# Designing a nanobody against a Microviridae nonstructural protein

Target, a nonstructural protein from unclassified Microviridae (possibly a single domain): MAQLLMAYQMRDVRNDVTFDPFFCFSDGEAKRRIRTLLACPQGSNAFCSHPTEFELYRVGSYDRCKVGFDSCVPVSLGVLSDL

Starting nanobody, numbered sequentially along the chain: EVQLVESGGGLVQPGGSLRLSCAASGFTVIGYITAWFRQAPGKEREFVAESEIFRTPKYGASVVGRFTMSRDDSKNTVYLQMNSLRAEDTAVYYCAAIDTILRGRSYDYWGQGTLVTVSS

This is the structural model for those sequences.
């Protein structure tokens, strides 16, 4: 049956750069995924090095059983360090 | 905690088939790039297959046309269907994963491996 995916983007607030969207089933899952990203056991990444410089947004949804993408006015979920 | 657990390895005759499973916990596979690698004794680890949402799977040259990677999001599991197996496919097979946000980097998470032996 249909599965609704929520779409998210991170933004580098300091450099005004927006990253490619990614998908989760909910805001809660998206936040947990970011916390895992910040605690990654191997290698470093820009997010865990500078978690105060990125902000997470929900930007729409995608129903895999429909044609099209439902965008929304971006909703800030907060700076990564506060999630 | 993120974990990957491979299963389905075993002894199989040349020309046979085997399906490997990689059960994931601590993350949902839909948000991750998942891959299979293999390592035969005395050889370097070899890329086998990679899967990502919204993209067709990629395969190593030695296995293309014989192996098929698939996902079952409801079981949070990825599979490797191995057909037309040959002796050179004998190896320990590893499942690996990385968050799609970090695409292009080395895989962060690895399973313990499952042994596949192709022998008469």
């Amino acid at each position: 049956m249909a599965q609704l995916l929520m779409a998210y983007q991170m933004r580098d607030v300091r450099n005004d750069v927006t990253f490619d969207p990614f998908f989760c089933f909910s805001d809660g899952e998206a936040k947990r995924r970011i916390r895992t990203l910040l605690a990654c056991p191997q290698g470093s990444n820009a997010f865990c090095s500078h978690p105060t410089e990125f902000e997470l947004y929900r930007v729409g949804s995608y129903d895999r059983c429909k044609v099209g993408f439902d965008s929304c006015v971006p909703v800030s979920l907060g700076v990564l360090s506060d999630l | 905690e993120v974990q990957l657990v491979e299963s389905g390895g075993g002894l199989v005759q040349p020309g046979g088939s085997l399906r490997l499973s990689c059960a994931a916990s601590g993350f949902t596979v839909i948000g991750y790039i998942t891959a299979w690698f293999r390592q035969a004794p005395g050889k370097e680890r070899e890329f086998v297959a990679e899967s990502e949402i919204f993209r067709t799977p990629k395969y190593g040259a030695s296995v293309v046309g014989r192996f098929t990677m698939s996902r079952d999001d409801s079981k949070n599991t990825v599979y490797l269907q191995m057909n037309s197996l040959r002796a050179e496919d004998t190896a320990v097979y590893y499942c690996a994963a990385i968050d799609t946000i970090l695409r292009g980097r080395s895989y962060d998470y690895w399973g313990q491996g499952t042994l596949v032996t192709v022998s008469s």

All structures and effects on binding are computed estimates, untested by experiment.

## Ile30 to Tyr and Asp108 to Ile

How does this variant compare with the starting nanobody? It is predicted to bind more weakly.

In CDR1, Ile30 packs against the target's Leu5 and Phe25, whereas Tyr keeps only Leu5. In CDR3, Ile108 gains a contact with target Cys40, but three other links disappear: binder Thr28 to target Glu29, binder Phe54 to target Phe23, and binder Asp73 to target Arg64. The larger ring may unsettle this region, though either change could be responsible.

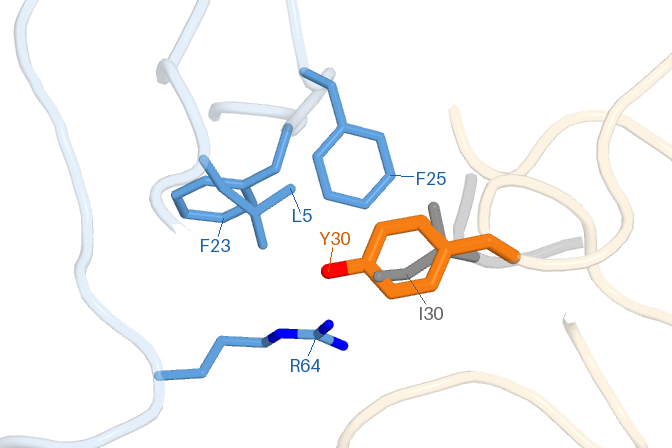
Ile30 to Tyr near Leu5, Phe25 and Arg64, with the old side chain gray, the new one orange and target residues blue. Each close-up shows one of several predicted models, with close polar atoms joined by dashes; some don't hold up in repeat predictions, and the text doesn't count them.

## Thr28 to Glu and Gly31 to Gln

Is this pair enhancing, neutral or detrimental? Detrimental, by prediction.

These CDR1 residues originally make hydrogen bonds, Thr28 to target Glu29 and the Gly31 backbone to target Arg33. The variant has no reliable modeled placement, so its contacts are unknown. A side chain at 31 might crowd the backbone's close approach.

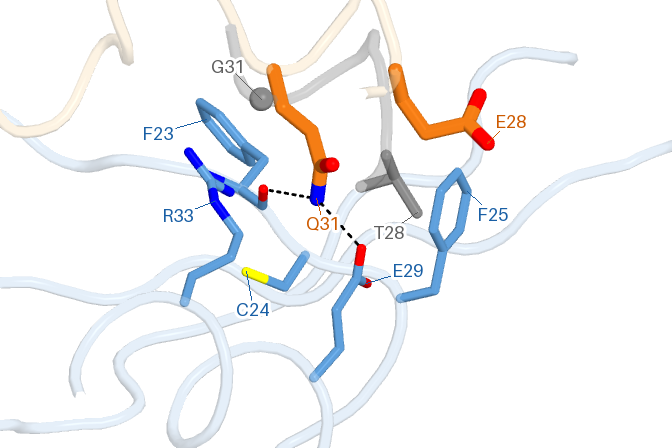
Thr28 to Glu and Gly31 to Gln near the target's Phe25, Glu29 and Arg33.

## Asp99 to Glu and Asp108 to Asn

Does binding rise after these changes? No, it is expected to fall.

Asp99 in CDR3 forms a salt bridge with target Arg33 and packs against that residue and Leu37. The variant docks differently, with Glu99 only grazing the target's Ala46 and His50. Position 108 has no lasting contact in either form. Glu preserves the charge, so its extra length may be what matters.

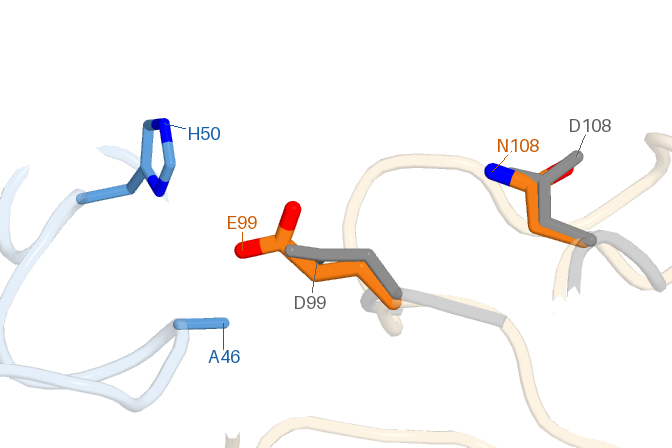
Asp99 to Glu and Asp108 to Asn with target Ala46 and His50, the old binder superimposed on the new pose.

## Thr100 to Gly and Leu102 to Phe

Is predicted binding lower or higher? Much lower.

In CDR3, Thr100 hydrogen-bonds to target Arg33, and Leu102 rests against the target's Leu37, Asn45 and Phe47. No dependable pose emerges for the variant. Gly removes a hydroxyl and may loosen the loop, while Phe may fit poorly where a branched side chain sat.

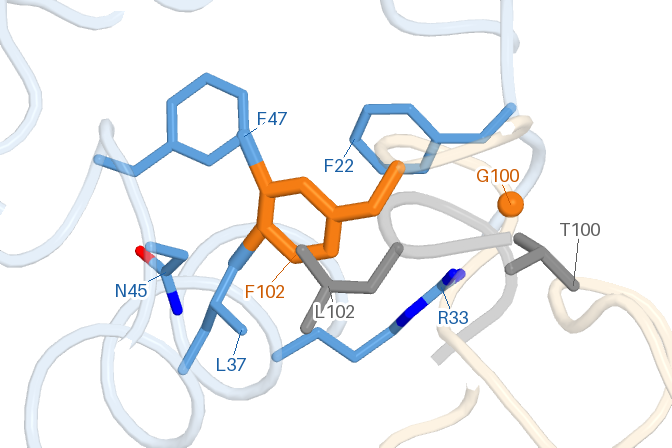
Thr100 to Gly and Leu102 to Phe near the target's Arg33, Leu37, Asn45 and Phe47.

## Leu102 to Gln and Tyr107 to Asn

Does binding to the target drop? Yes, the prediction drops sharply.

Gln brings a polar amide to the largely hydrophobic patch that Leu102 covers, including target Leu37 and Phe47. The binder's Tyr107 has no persistent target contact but could support CDR3's shape. With the variant's position unresolved, both explanations remain tentative.

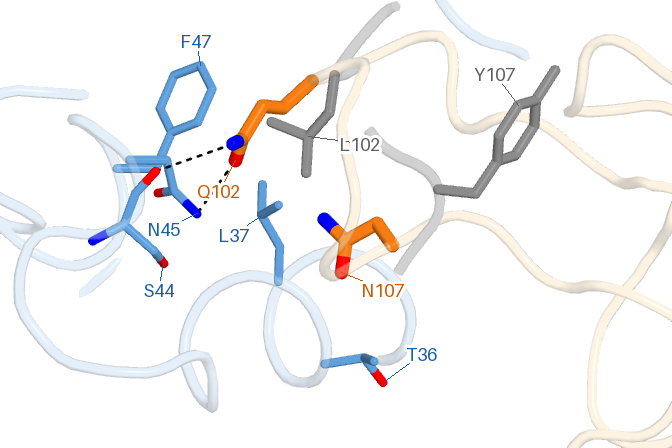
Leu102 to Gln and Tyr107 to Asn near the target's Thr36, Leu37, Asn45 and Phe47.

## Asp99 to His and Thr100 to Pro

Are these changes tolerated without loss of affinity? No, much of the predicted affinity is lost.

Both original residues engage target Arg33. His lacks the negative charge for the salt bridge, and Pro has neither a hydroxyl nor a backbone NH to offer. Disrupting this polar anchor could explain why the model cannot place the variant with confidence.

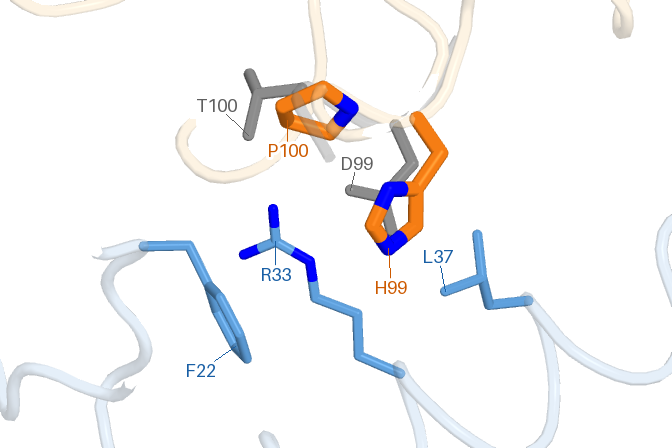
Asp99 to His and Thr100 to Pro near target Arg33 and Leu37, the variant superimposed on the earlier pose.

## Tyr32 to Phe and Asp108 to Ala

How does this variant fare against the starting nanobody? It is predicted to bind better and becomes the working design.

In CDR1, Tyr32 brushes target Thr36, while Phe brushes Arg33 instead. Neither Asp nor Ala at 108 holds a steady contact. The binder's Asp99 keeps its salt bridge but stops packing against target Arg33 and Leu37. These contacts do not explain the gain, though shedding polar groups near the interface might help.

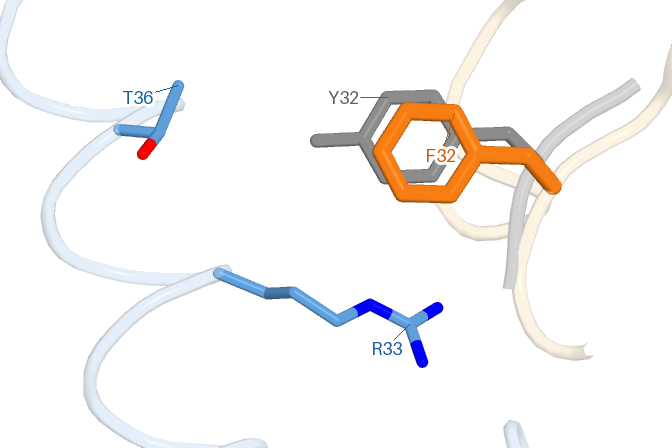
Tyr32 to Phe beside the target's Arg33 and Thr36.

## Asp99 to Glu and Ile101 to Val

Do these changes enhance binding, harm it or leave it alone? They are predicted to harm it severely.

Ile101 in CDR3 nestles among the target's Met10, Phe22, Leu37 and Phe47. Val is one carbon smaller and may underfill this hydrophobic pocket, while Glu lengthens the side chain that pairs with target Arg33. Both changes are conservative, yet the variant finds no convincing pose.

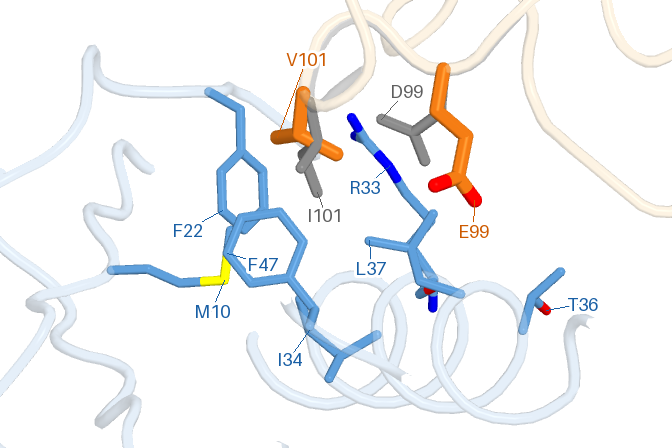
Asp99 to Glu and Ile101 to Val near target Met10, Phe22, Arg33, Leu37 and Phe47, the variant superimposed on the earlier pose.

## Thr28 to Asp and Arg105 to Gly

Does predicted binding rise? No, it stays about level, and the working design is retained.

Asp28 still packs against target Phe25 but trades the hydrogen bond to Glu29 for a close approach of like charges. In CDR3, Gly gives up Arg105's contacts with target Asn45 and the Ser44 backbone. The binder's Ile101 also loses target Met10. These interactions may be dispensable, or offset by something the contacts do not reveal.

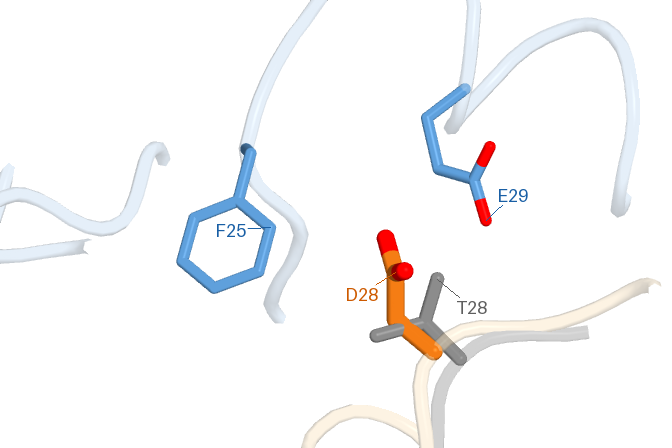
Thr28 to Asp beside the target's Phe25 and Glu29.

## Thr28 to Ala and Leu102 to Tyr

Is binding weaker or stronger afterward? Far weaker, according to the model.

Ala cannot reproduce Thr28's side-chain hydrogen bond to target Glu29, and Tyr puts a bulky ring where Leu102 meets target Leu37 and Asn45. The resulting pose is uncertain. Since losing that hydrogen bond was tolerated in the previous variant, suspicion leans toward position 102.

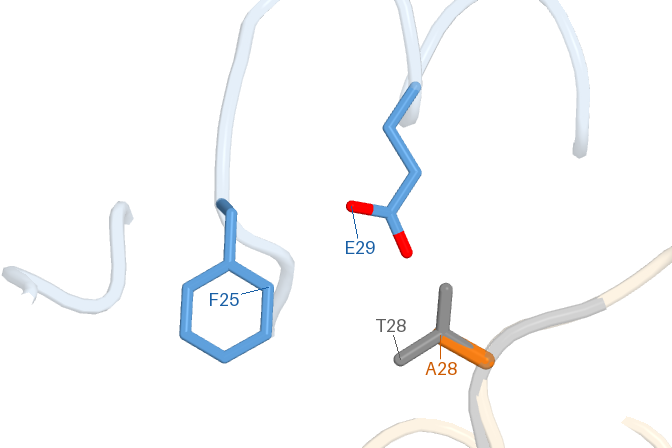
Thr28 to Ala near target Phe25 and Glu29, the variant superimposed on the earlier pose.

## Ile30 to Phe and Leu102 to Arg

Does this variant lose binding? Yes, a large loss is predicted.

In the working design, Ile30 packs against the target's Leu5, Phe25 and Arg64. Phe may be too large here, as Tyr may have been. Arg at 102 brings a charge toward the target's hydrophobic Leu37. No trustworthy pose is available to distinguish these possibilities.

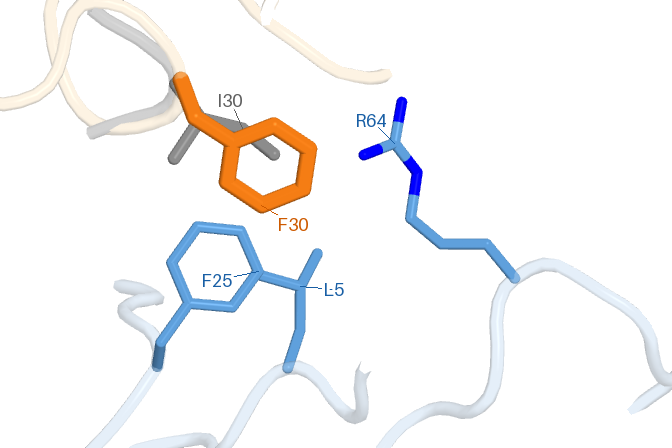
Ile30 to Phe near target Leu5, Phe25 and Arg64, the variant superimposed on the earlier pose.

## Asp99 to Glu and Ile101 to Trp

Does affinity survive this pair? No, it is expected to fall steeply.

The binder adopts a different pose. Trp101 leaves the pocket that Ile filled, packing against the target's Arg14, Ala46 and His50 and making a backbone hydrogen bond to Arg14. Glu99 has no stable contact, so the salt bridge to target Arg33 is gone. Trp may be too big for the pocket, but Glu99 has also accompanied two earlier losses.

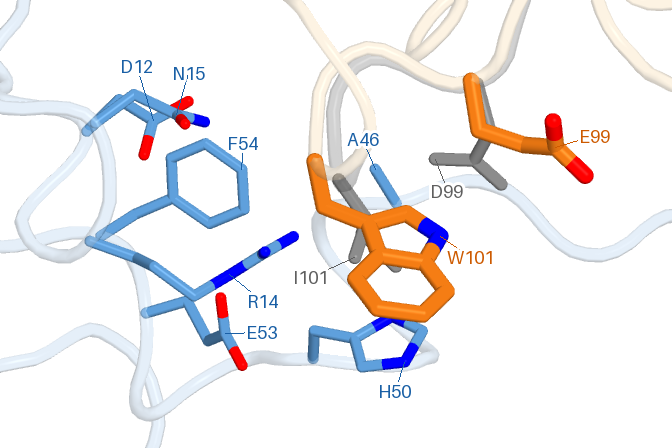
Asp99 to Glu and Ile101 to Trp with target Arg14, Ala46 and His50, the old binder superimposed on the new pose.

## Thr28 to Glu and Ile30 to Val

How does this variant compare with the working design? It is predicted to outperform it, and both changes carry forward.

Like Thr, Glu28 packs against target Phe25, but it also hydrogen-bonds to that residue's backbone. It lies against target Glu29 and makes a backbone hydrogen bond there, despite their like charges. Val30 keeps target Leu5 and Phe25 while releasing Arg64, and the binder's Arg105 loses target Asn45.

The added hydrogen bond may outweigh the repulsion. Glu28's earlier loss therefore casts suspicion on its partner then, Gln31, although the surrounding sequence also differs.

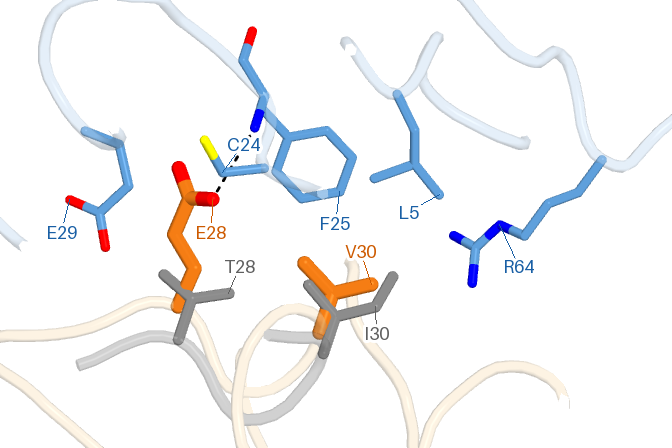
Thr28 to Glu and Ile30 to Val near the target's Leu5, Phe25, Glu29 and Arg64.

## Gly26 to Gln and Asp99 to Trp

Is the effect on affinity favorable, neutral or detrimental? It is computed to be strongly detrimental.

The backbone of Gly26 in CDR1 hydrogen-bonds to target Arg32, and Asp99 pairs with the neighboring Arg33. Gln may restrict the backbone, while Trp replaces a small acid with a large neutral ring. The variant cannot be placed reliably, so neither explanation is confirmed.

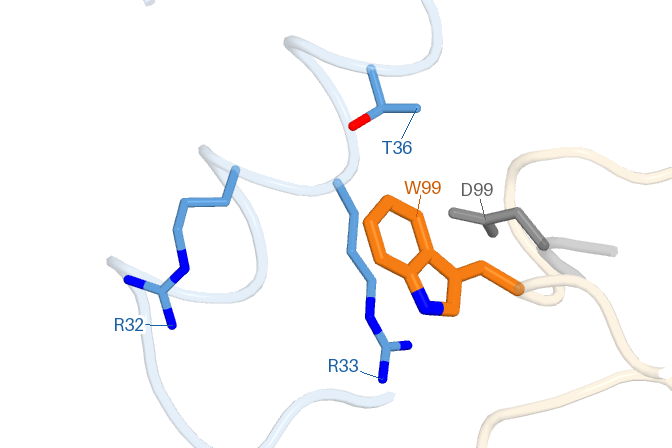
Asp99 to Trp near the target's Arg32, Arg33 and Thr36.

## Arg105 to Phe and Ser106 to Lys

Does binding rise with these changes? Yes, it is predicted to rise, making this the working design.

Arg105's hydrogen bond to the target's Ser44 backbone gives way to Phe packing against Gln42 and Asn45. Ser106 has no regular partner, whereas Lys106 makes a backbone hydrogen bond to target Gln42, which the binder's Ala108 now also touches. CDR3 seems to fit this target loop more closely, though neither change can be credited alone.

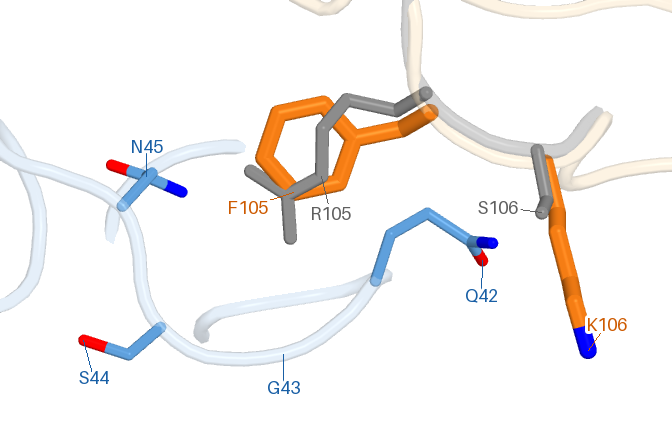
Arg105 to Phe and Ser106 to Lys beside the target loop from Gln42 to Asn45.

## Gly31 to Asn and Tyr109 to Leu

Is the expected binding lower or higher? Considerably lower.

Gly31 hydrogen-bonds through its backbone to target Arg33, while Tyr109 in CDR3 only skims target Thr36. As with Gln31, no clear pose emerges, suggesting that position 31 has little room for a side chain. Losing Tyr109 could also disturb its loop.

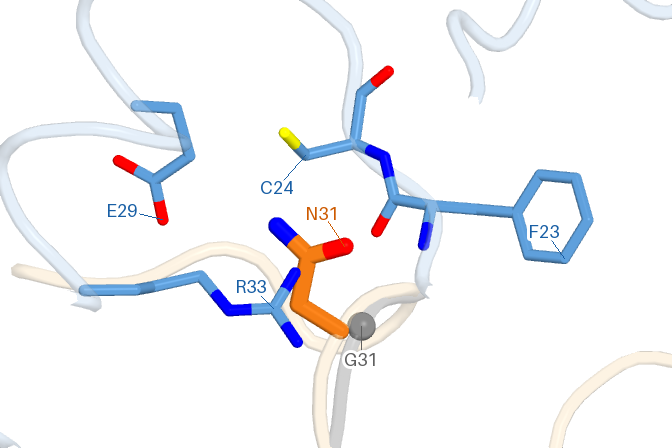
Gly31 to Asn near target Glu29 and Arg33, the variant superimposed on the earlier pose.

## Lys106 to Tyr and Tyr107 to His

Does binding drop in this variant? Yes, it is predicted to drop greatly.

Tyr106 lacks Lys's backbone hydrogen bond to target Gln42, and His107 packs against target Thr36, whereas Tyr107 lightly touched Gln42. The binder's Thr100 loses its bond to target Arg33, and Phe105 loses Gln42. Binder Ile101 exchanges target Met10 for Arg33 and Ile34, while Leu102 gains target Phe47. CDR3 appears to shift, with the new packing failing to compensate.

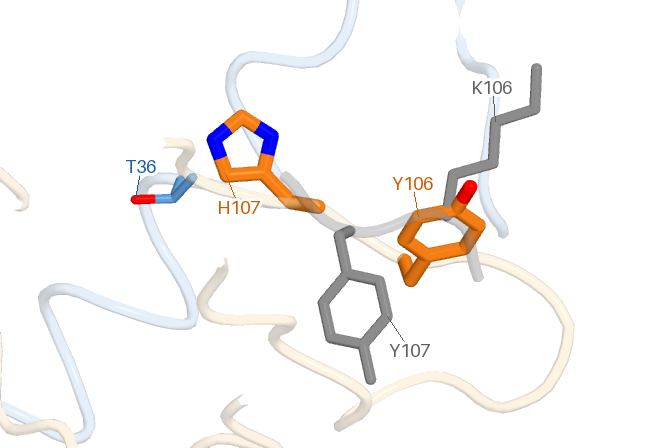
Lys106 to Tyr and Tyr107 to His with target Thr36, the old binder superimposed on the new pose.

## The resulting design

The best design carries Thr28 to Glu, Ile30 to Val, Tyr32 to Phe, Arg105 to Phe, Ser106 to Lys and Asp108 to Ala. It is predicted to bind far better than the start, with moderate confidence in the modeled interface.

Final sequence: EVQLVESGGGLVQPGGSLRLSCAASGFEVVGFITAWFRQAPGKEREFVAESEIFRTPKYGASVVGRFTMSRDDSKNTVYLQMNSLRAEDTAVYYCAAIDTILRGFKYAYWGQGTLVTVSS

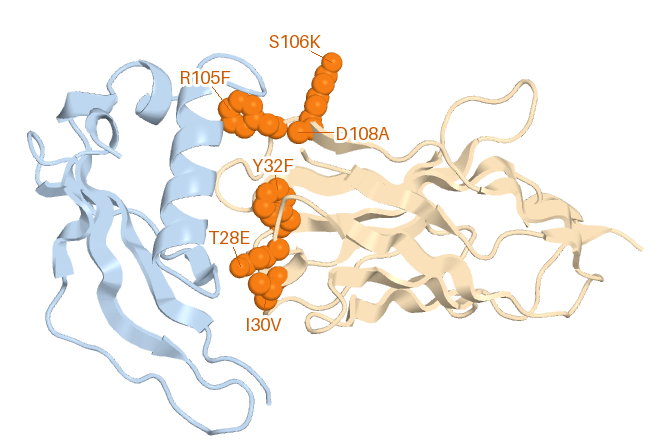
The final complex, with the target pale blue, the binder pale orange and side chains that differ from the start as orange spheres.

## What this target wants

The predictions favor medium-sized aliphatic side chains in CDR3: Ile101 among the target's Met10, Phe22, Leu37 and Phe47, and Leu102 against Leu37 and Asn45. Target Arg33 is the polar anchor, met by the binder's short acidic Asp99, Thr100 and Gly31 backbone, with Phe32 packed alongside.

Around this core, they favor Glu28 reaching the target's Phe25 backbone and compact Val30 against Leu5 and Phe25. Aromatic Phe105, the Lys106 backbone and small Ala108 engage target Gln42. Two binder residues never varied complete the interface: Phe54 in CDR2 against target Phe23 and Tyr62, and framework Asp73 paired with target Arg64.

The predictions disfavor aromatic rings at binder position 30, Gln or Asn at 31, every replacement tried at 99 through 102, and Tyr106 with His107. Because the changes always come in pairs, these single-position preferences remain inferences.